Substitutions in a nanobody directed at a DUF4258 domain-containing protein

The starting design is a 122-residue nanobody (VHH) that lays its CDR3 loop across the strands of a DUF4258 domain-containing protein, with CDR1 and CDR2 beside a neighboring helix. All structures and outcomes described here are computed, and none has been tested experimentally.

Target sequence: MNIRLSNHALHRANDRGIRREDIELTIREAEEIIEVKFGRKAAFRQFGDKFLVVIFEEQKDEIVVVTELKVDKERLKRYGFSRI

Starting nanobody: EVQVVESGGGLVQPGGSLRLSCAASGFSFSSGDIAIGWYRQAPGNQHERVAIISKDGDTEYPDSVKGRFTISRDNAKNTGYLQMNSLKSEDTAVYYCATGDEISFYTGIVYWGQGTQVTVSS

Backbone model:
């Protein structure tokens, strides 16, 4: 399945130094995926001592990344994931 | 203590305009990765997002309000705004301002104000 970054997600990735391949890996090999508001999903994956959280939308032939943020474990605990 | 206070609601005729304000205290919009959102809730409905503005000024609107509502922020005044034009009876709701990081707006874990009533009626 094709993964595409929205213009906003691409800008935030560049601004925050988050590699595209890490965003894609977070979706493809997420530790957990949950449903969130507005018809979207949130995925997270650990990278060293930090966690990448990705908000995405599933469309017919692609996944569109809405935004992403790298956070520590304490902040991750506040997003409603259960496998932390 | 973090506080978020909405104002600017009221009674307006269909086709009219209102400008809502969201004053925050206990933290600065300039610190960290803070986004501002406006949500609304009519009786018997779940909260509906009507606008989000990122730290960098990027905005997002659902189709129901796109072209009619404009979100903005003034970080120096620690205040967000929602300009609502071409109001319809369907826009009648309590409007809430919310703040948090960009993930929080999707997971729903944000700081909320108490809301301001907007009524669109003849």
């Amino acid at each position: 399945m094709n993964i595409r970054l929205s213009n906003h997600a691409l800008h935030r990735a560049n601004d925050r130094g988050i590699r595209r391949e890490d965003i894609e890996l977070t979706i493809r090999e997420a530790e957990e995926i949950i449903e969130v508001k507005f018809g979207r999903k949130a995925a997270f994956r650990q990278f060293g001592d930090k966690f990448l959280v990705v908000i995405f939308e599933e469309q017919k032939d692609e996944i569109v990344v809405v935004t992403e943020l790298k956070v520590d474990k304490e902040r991750l605990k506040r997003y409603g994931f259960s496998r932390i | 203590e973090v506080q978020v206070v909405e104002s600017g609601g009221g009674l307006v005729q269909p086709g009219g305009s209102l400008r809502l304000s969201c004053a925050a205290s206990g933290f600065s919009f300039s610190s960290g990765d803070i986004a501002i959102g406006w949500y609304r809730q009519a009786p018997g409905n779940q909260h509906e997002r009507v606008a989000i503005i990122s730290k960098d000024g990027d905005t997002e609107y659902p189709d129901s309000v796109k072209g009619r509502f404009t979100i903005s922020r003034d970080n120096a005044k620690n205040t967000g705004y929602l300009q609502m034009n071409s109001l319809k009876s369907e826009d009648t709701a309590v409007y809430y301002c919310a703040t948090g990081d960009e993930i929080s707006f999707y997971t729903g874990i944000v700081y909320w104000g108490q809301g301001t009533q907007v009524t669109v009626s003849s």

Residues are numbered sequentially along each chain, not by an antibody convention. The binder's acidic D33, D56 and E102 form salt bridges with target R12, and D33 and E102 also reach target R16. Binder I103 rests on a hydrophobic patch formed by target V53, I55, L69 and Y79. Binder Y106 lies against target V36, F38, R40 and I55, while binder T107 and I109 lean on target Y79. Each trial modifies the best design so far, called the incumbent, and is compared with it.

1. The substitutions K55F, I103Y and I109Y increase predicted affinity greatly, and all three are carried forward. Binder Y103 stays on the hydrophobic patch and adds a hydrogen bond to the backbone of target Y79, which an isoleucine side chain cannot make. The pose shifts: binder position 109 moves from target R78 and Y79 to V36 and K37, and binder Y106 reaches target H8 and gains a backbone hydrogen bond to target R40. Binder position 55 has no stable contact before or after, so the new tyrosines are the likelier contributors, though neither is tested alone.

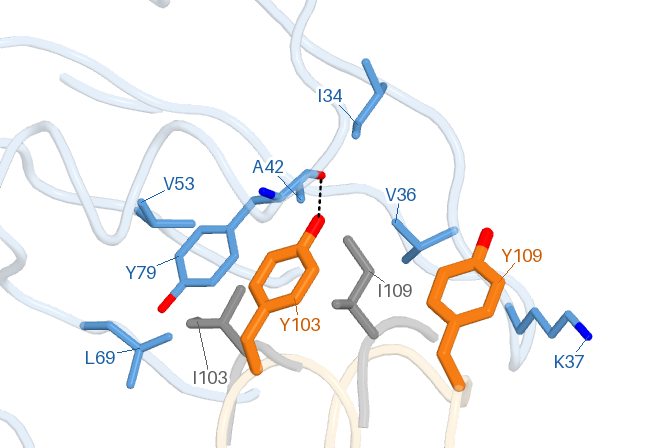
I103Y and I109Y near target V36, K37, V53, L69 and Y79, with old side chains gray, new ones orange and target residues blue. Throughout, dashed lines are the polar contacts of just the one model drawn; only those that persist from model to model count as bonds in the text.

2. With E102K, G108W and Y109E, the design ranks far lower. It cannot be placed reliably on the target, so any explanation rests on the incumbent's contacts. There, binder E102 pairs with target R12 and R16, and a lysine would probably turn attraction into repulsion. Y109E also removes the ring that lies against target V36 and K37.

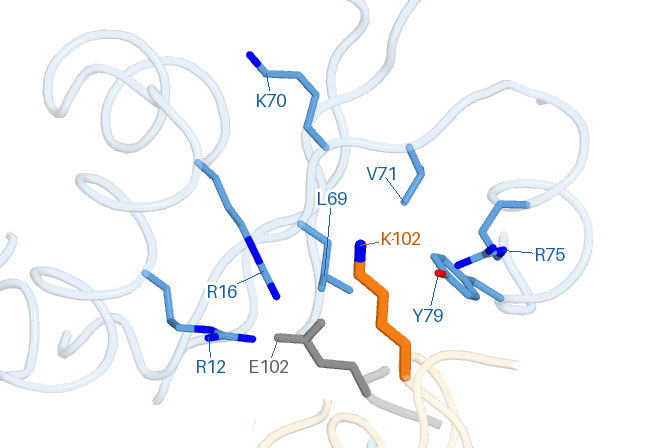
E102K, overlaid on the incumbent's pose, with target R12, R16 and L69.

3. The combination E102F, Y103M and G108Q is strongly disfavored by the calculation, and no dependable binding geometry emerges. Phenylalanine cannot replace the salt bridges to target R12 and R16. Methionine is hydrophobic, but lacks the ring and hydroxyl that tyrosine presents to target Y79. Either loss could contribute.

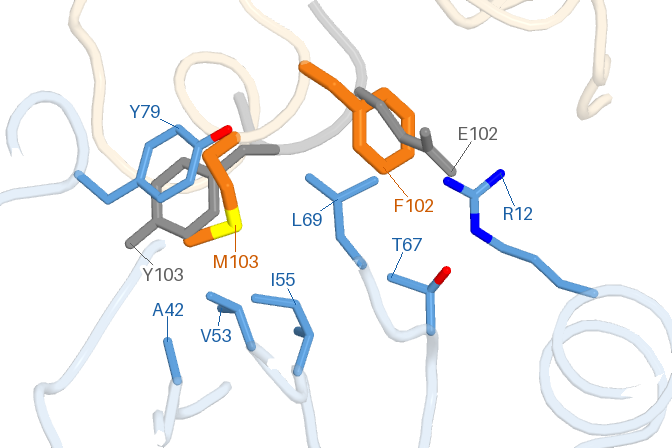
Y103M and E102F among target R12, V53, I55, L69 and Y79.

4. A variant carrying E60Q, Y103D and F105L underperforms in silico by a wide margin, with its placement uncertain. In the incumbent, binder E60 hydrogen-bonds to target H8, and binder F105 only grazes target F38. Y103D is the most plausible cause, since it puts a short, charged side chain where an aromatic ring covers target V53, L69 and Y79.

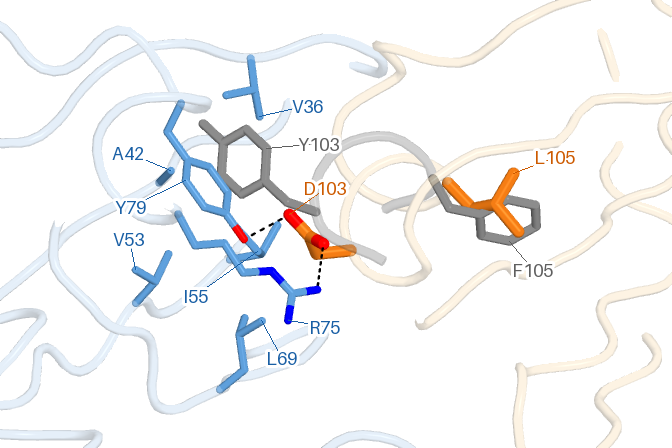
Y103D and F105L with target V36, V53, I55, L69 and Y79.

5. D33L, Y103F and Y109K together decrease predicted affinity. Binder F103 still covers the hydrophobic patch, but has no hydroxyl to offer the backbone of target Y79. Binder L33 gives up a salt bridge to target R75, and binder K109 no longer holds target V36 and K37, perhaps because the lysines repel. New salt bridges from binder D56 and D101 apparently do not compensate.

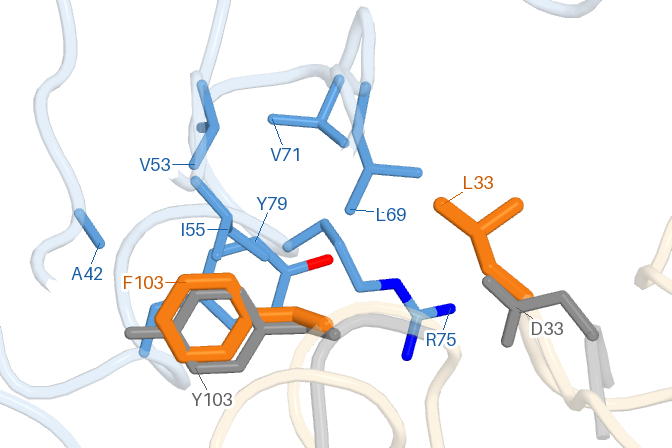
Y103F and D33L beside target V53, L69, V71, R75 and Y79.

6. The design with D33Q, F105Y and G108D ranks lower. Binder D108 gains a salt bridge to target K37, while binder position 33 trades its bridge to target R75 for a hydrogen bond to the backbone of target K70. Binder Y105 makes no lasting contact. Elsewhere, binder D56 switches from target R12 to R16, and binder E102 also loses target R12, suggesting that a local charge pair can be outweighed by disturbances farther away.

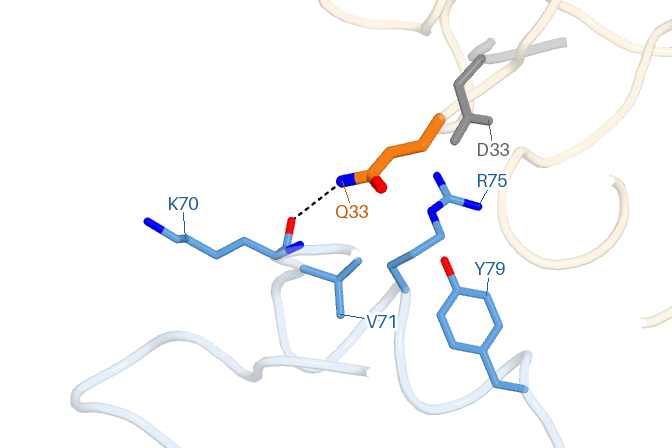
D33Q near target K70, V71, R75 and Y79.

7. S54D, Y106A and T107N are disfavored as a set. Binder A106 keeps the backbone hydrogen bond to target R40, which needs no particular side chain, but loses the tyrosine's contacts with target H8, V66 and T67. Binder N107 retains target V36 but loses target I55 and the backbone pairing with target K37. Binder position 54 has little contact in either form, so the reduced CDR3 packing is the likelier cause.

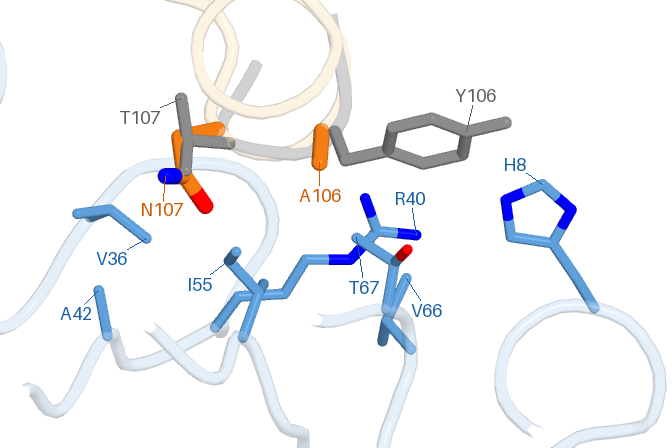
Y106A and T107N with target H8, V36, R40, I55, V66 and T67.

8. With D58S, E60Q and V110A, the variant outperforms the incumbent in silico and replaces it. Binder D58 forms a salt bridge with target R12 but also lies near the like charge of target D15, whereas the neutral serine merely brushes target H11. Binder Q60 preserves the glutamate's hydrogen bond and packing with target H8, and binder position 110 stays out of steady contact. Relief of repulsion may explain the gain, although the trial does not separate the substitutions.

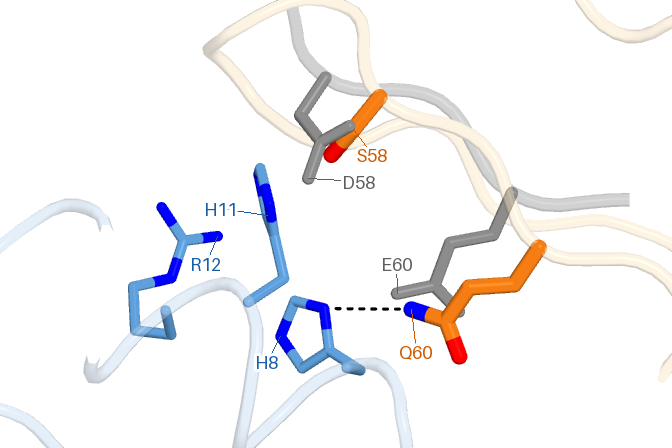
E60Q and D58S beside target H8, H11 and R12.

9. Y103F, Y106F and T107S decrease predicted affinity sharply. Both rings remain packed, but binder F103 loses the hydrogen bond to the backbone of target Y79, and binder F106 loses the one to target H8. Binder S107, lacking threonine's methyl group, no longer reaches target I55. Since so few atoms are removed, the result suggests that these hydrogen bonds and this close fit collectively matter a great deal.

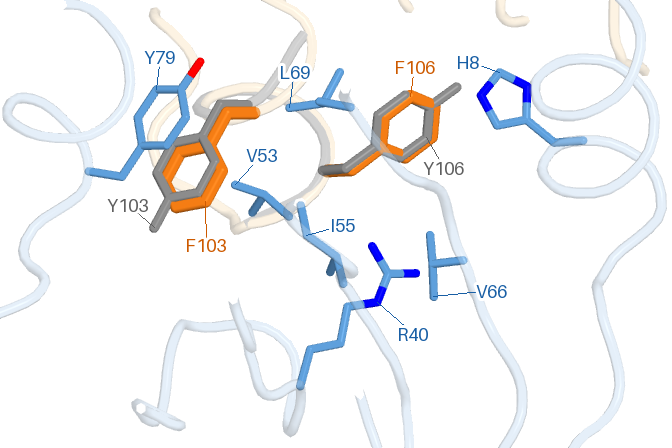
Y103F and Y106F among target H8, V53, I55, V66 and Y79.

10. The substitutions Y103D, Y106I and Y109I produce a design that ranks far lower and has no trustworthy pose. They remove the rings that meet target V53 and Y79, target H8, V66 and T67, and target V36 and K37, respectively. The loop probably loses support at all three sites.

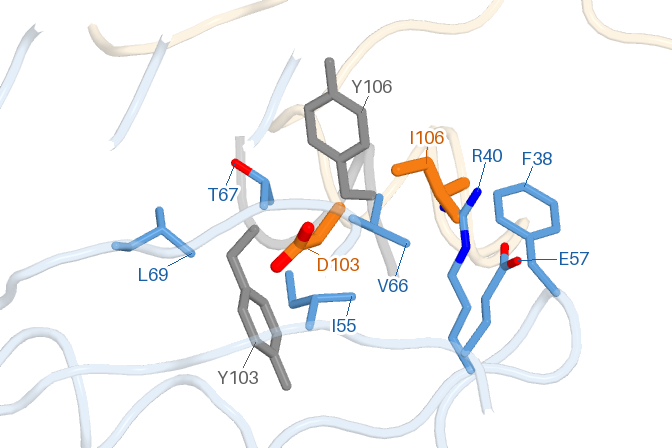
Y103D and Y106I, superimposed on the incumbent's pose, with target R40, I55, V66, T67 and L69.

11. Y103W, T107V and G108Q are heavily disfavored, and the calculation leaves the binding mode unresolved. Tryptophan may be unable to reproduce the tyrosine's fit and hydrogen bond at target Y79. Valine keeps threonine's shape but not its hydroxyl, and glutamine restricts the backbone more than glycine does. Without new contacts, these explanations cannot be distinguished.

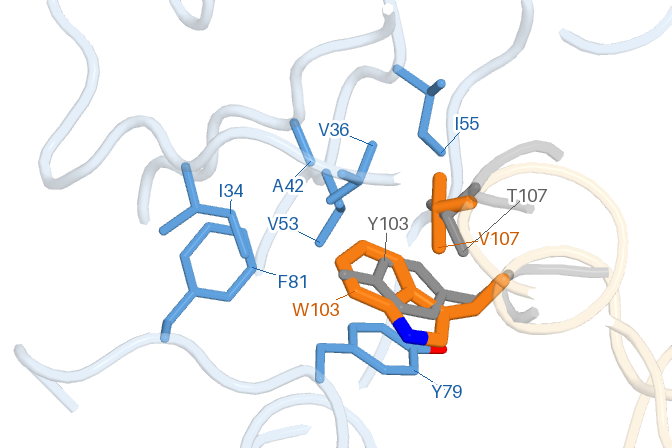
Y103W and T107V near target V36, V53, I55 and Y79.

12. When Y106W, G108D and Y109D are introduced, predicted affinity decreases greatly. Binder W106 keeps the tyrosine's packing but not its hydrogen bond to target H8. Binder D108 touches target K37 and F38, this time without a salt bridge, while binder D109 loses target V36 and K37. Binder T107 also loses its backbone pairing with target K37, so the loop appears to loosen along this strand.

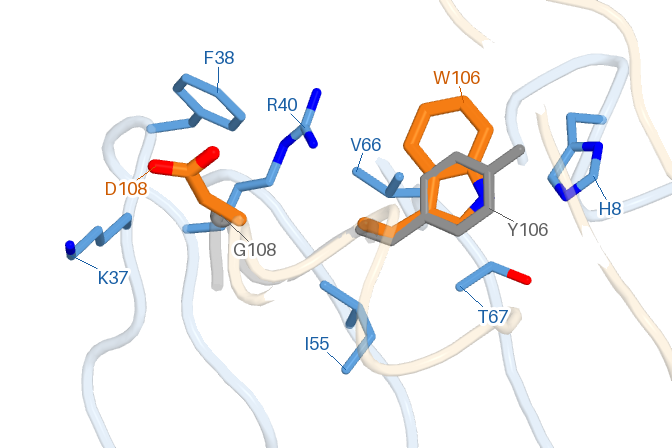
Y106W and G108D with target H8, K37, F38, V66 and T67.

13. A design bearing S58N, Y103D and Y109L ranks far below the incumbent, and its position on the target is uncertain. Binder S58 has little contact to lose. As in trial 4, the cost of bringing aspartate to the hydrophobic patch is a reasonable explanation, possibly compounded by losing the ring of binder Y109.

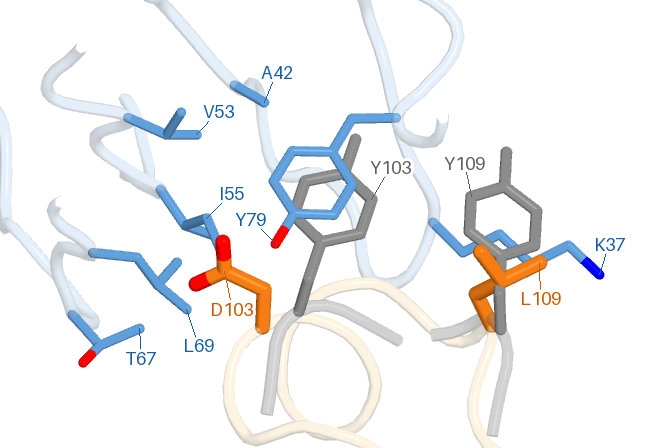
Y103D and Y109L, laid onto the incumbent's pose, with target K37, V53, L69 and Y79.

14. The set Q60E, Y106I and Y109L underperforms in silico. Binder I106 still fits against target V66 and T67 and adds packing with target R40 and I55, but neither it nor binder E60 holds target H8. Binder L109 leaves target V36 and K37 for a faint contact with target Y79. Glutamate at binder position 60 does reach that histidine in an earlier incumbent, so its disengagement here probably reflects the accompanying changes.

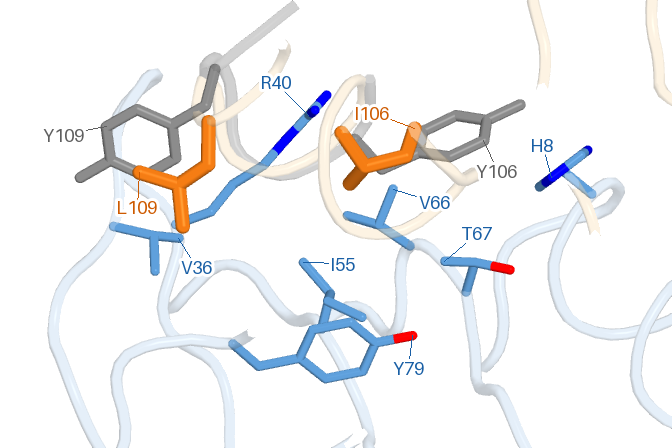
Y106I and Y109L among target H8, V36, R40, V66, T67 and Y79.

15. E102M, Y103L and T107W bring a large decrease in predicted affinity, with no well-defined complex. Methionine has no charge to offer target R12 and R16, and the leucine side chain cannot hydrogen-bond to target Y79. Tryptophan may also be too bulky for the threonine's place against target V36 and I55.

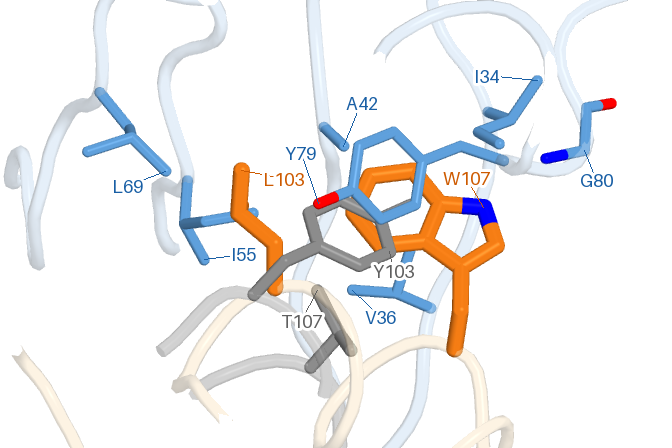
Y103L and T107W beside target V36, I55, L69 and Y79.

16. The variant with E102D, T107D and G108Y is strongly disfavored and cannot be positioned with confidence. Binder D102 keeps its charge but is shorter, and may reach the target arginines less well. Binder D107 would bring a charge against target V36 and I55, and binder Y108 adds bulk near target K37 and F38. The trial therefore does not show that shortening the acid is itself harmful.

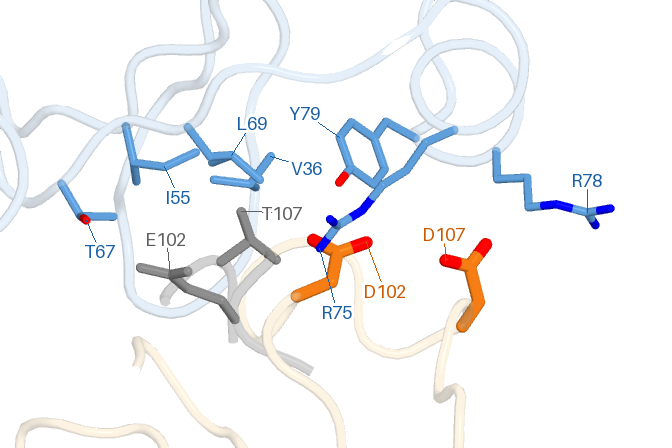
E102D and T107D with target V36, I55, T67, L69 and Y79.

17. With S54D, Y103D and Y106I, the design ranks much lower and yields no reliable pose. Binder S54 only skims target H8 and R12. The likelier cause is the removal of two tyrosines that supply both packing and hydrogen bonds, to target Y79 and H8, along with the introduction of charge at the hydrophobic patch.

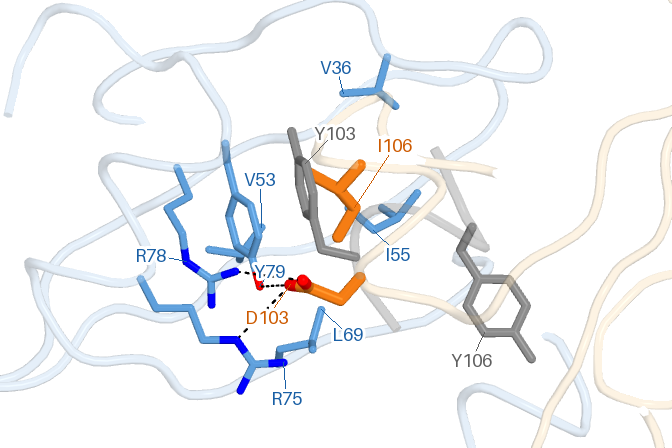
Y103D and Y106I near target V36, V53, I55, L69 and Y79.

The best design overall comes from trial 8 and carries K55F, D58S, E60Q, I103Y, I109Y and V110A. It ranks far higher than the starting nanobody, and its interface is predicted with moderate confidence.

Final nanobody: EVQVVESGGGLVQPGGSLRLSCAASGFSFSSGDIAIGWYRQAPGNQHERVAIISFDGSTQYPDSVKGRFTISRDNAKNTGYLQMNSLKSEDTAVYYCATGDEYSFYTGYAYWGQGTQVTVSS

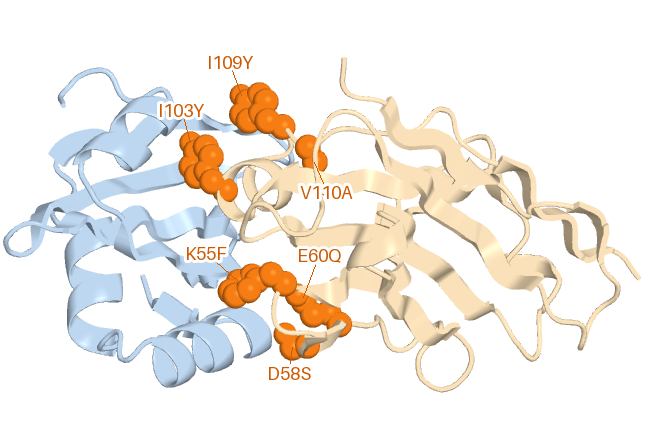
The whole final complex, with the target pale blue, the binder pale orange and the side chains that differ from the start as orange spheres.

Because substitutions are always tried in groups, the preferences of single positions are inferences. The predictions favor a CDR3 that combines packing with well-placed hydrogen bonds. Tyrosine suits binder position 103, covering target V53 and Y79 and bonding to the latter's backbone, and binder position 106, covering target V66 and T67 and bonding to target H8. A compact threonine at binder position 107 fits target V36 and I55 while pairing with the backbone of target K37. Binder Y109 and framework W112 add aromatic contacts along target V36, K37 and F38.

At the target helix, the predictions favor selective use of negative charge. Binder E102 pairs with target R12 and R16, binder D56 also pairs with target R12, and binder F55 lies against both arginines. Neutral polar residues suit binder position 58, near the acidic target D15, and binder position 60, beside target H8. The changes to avoid in the binder, according to the calculation, are placing aspartate at 103, removing the acid at 102, stripping the hydroxyls from 103 and 106, and replacing T107, G108 or Y109.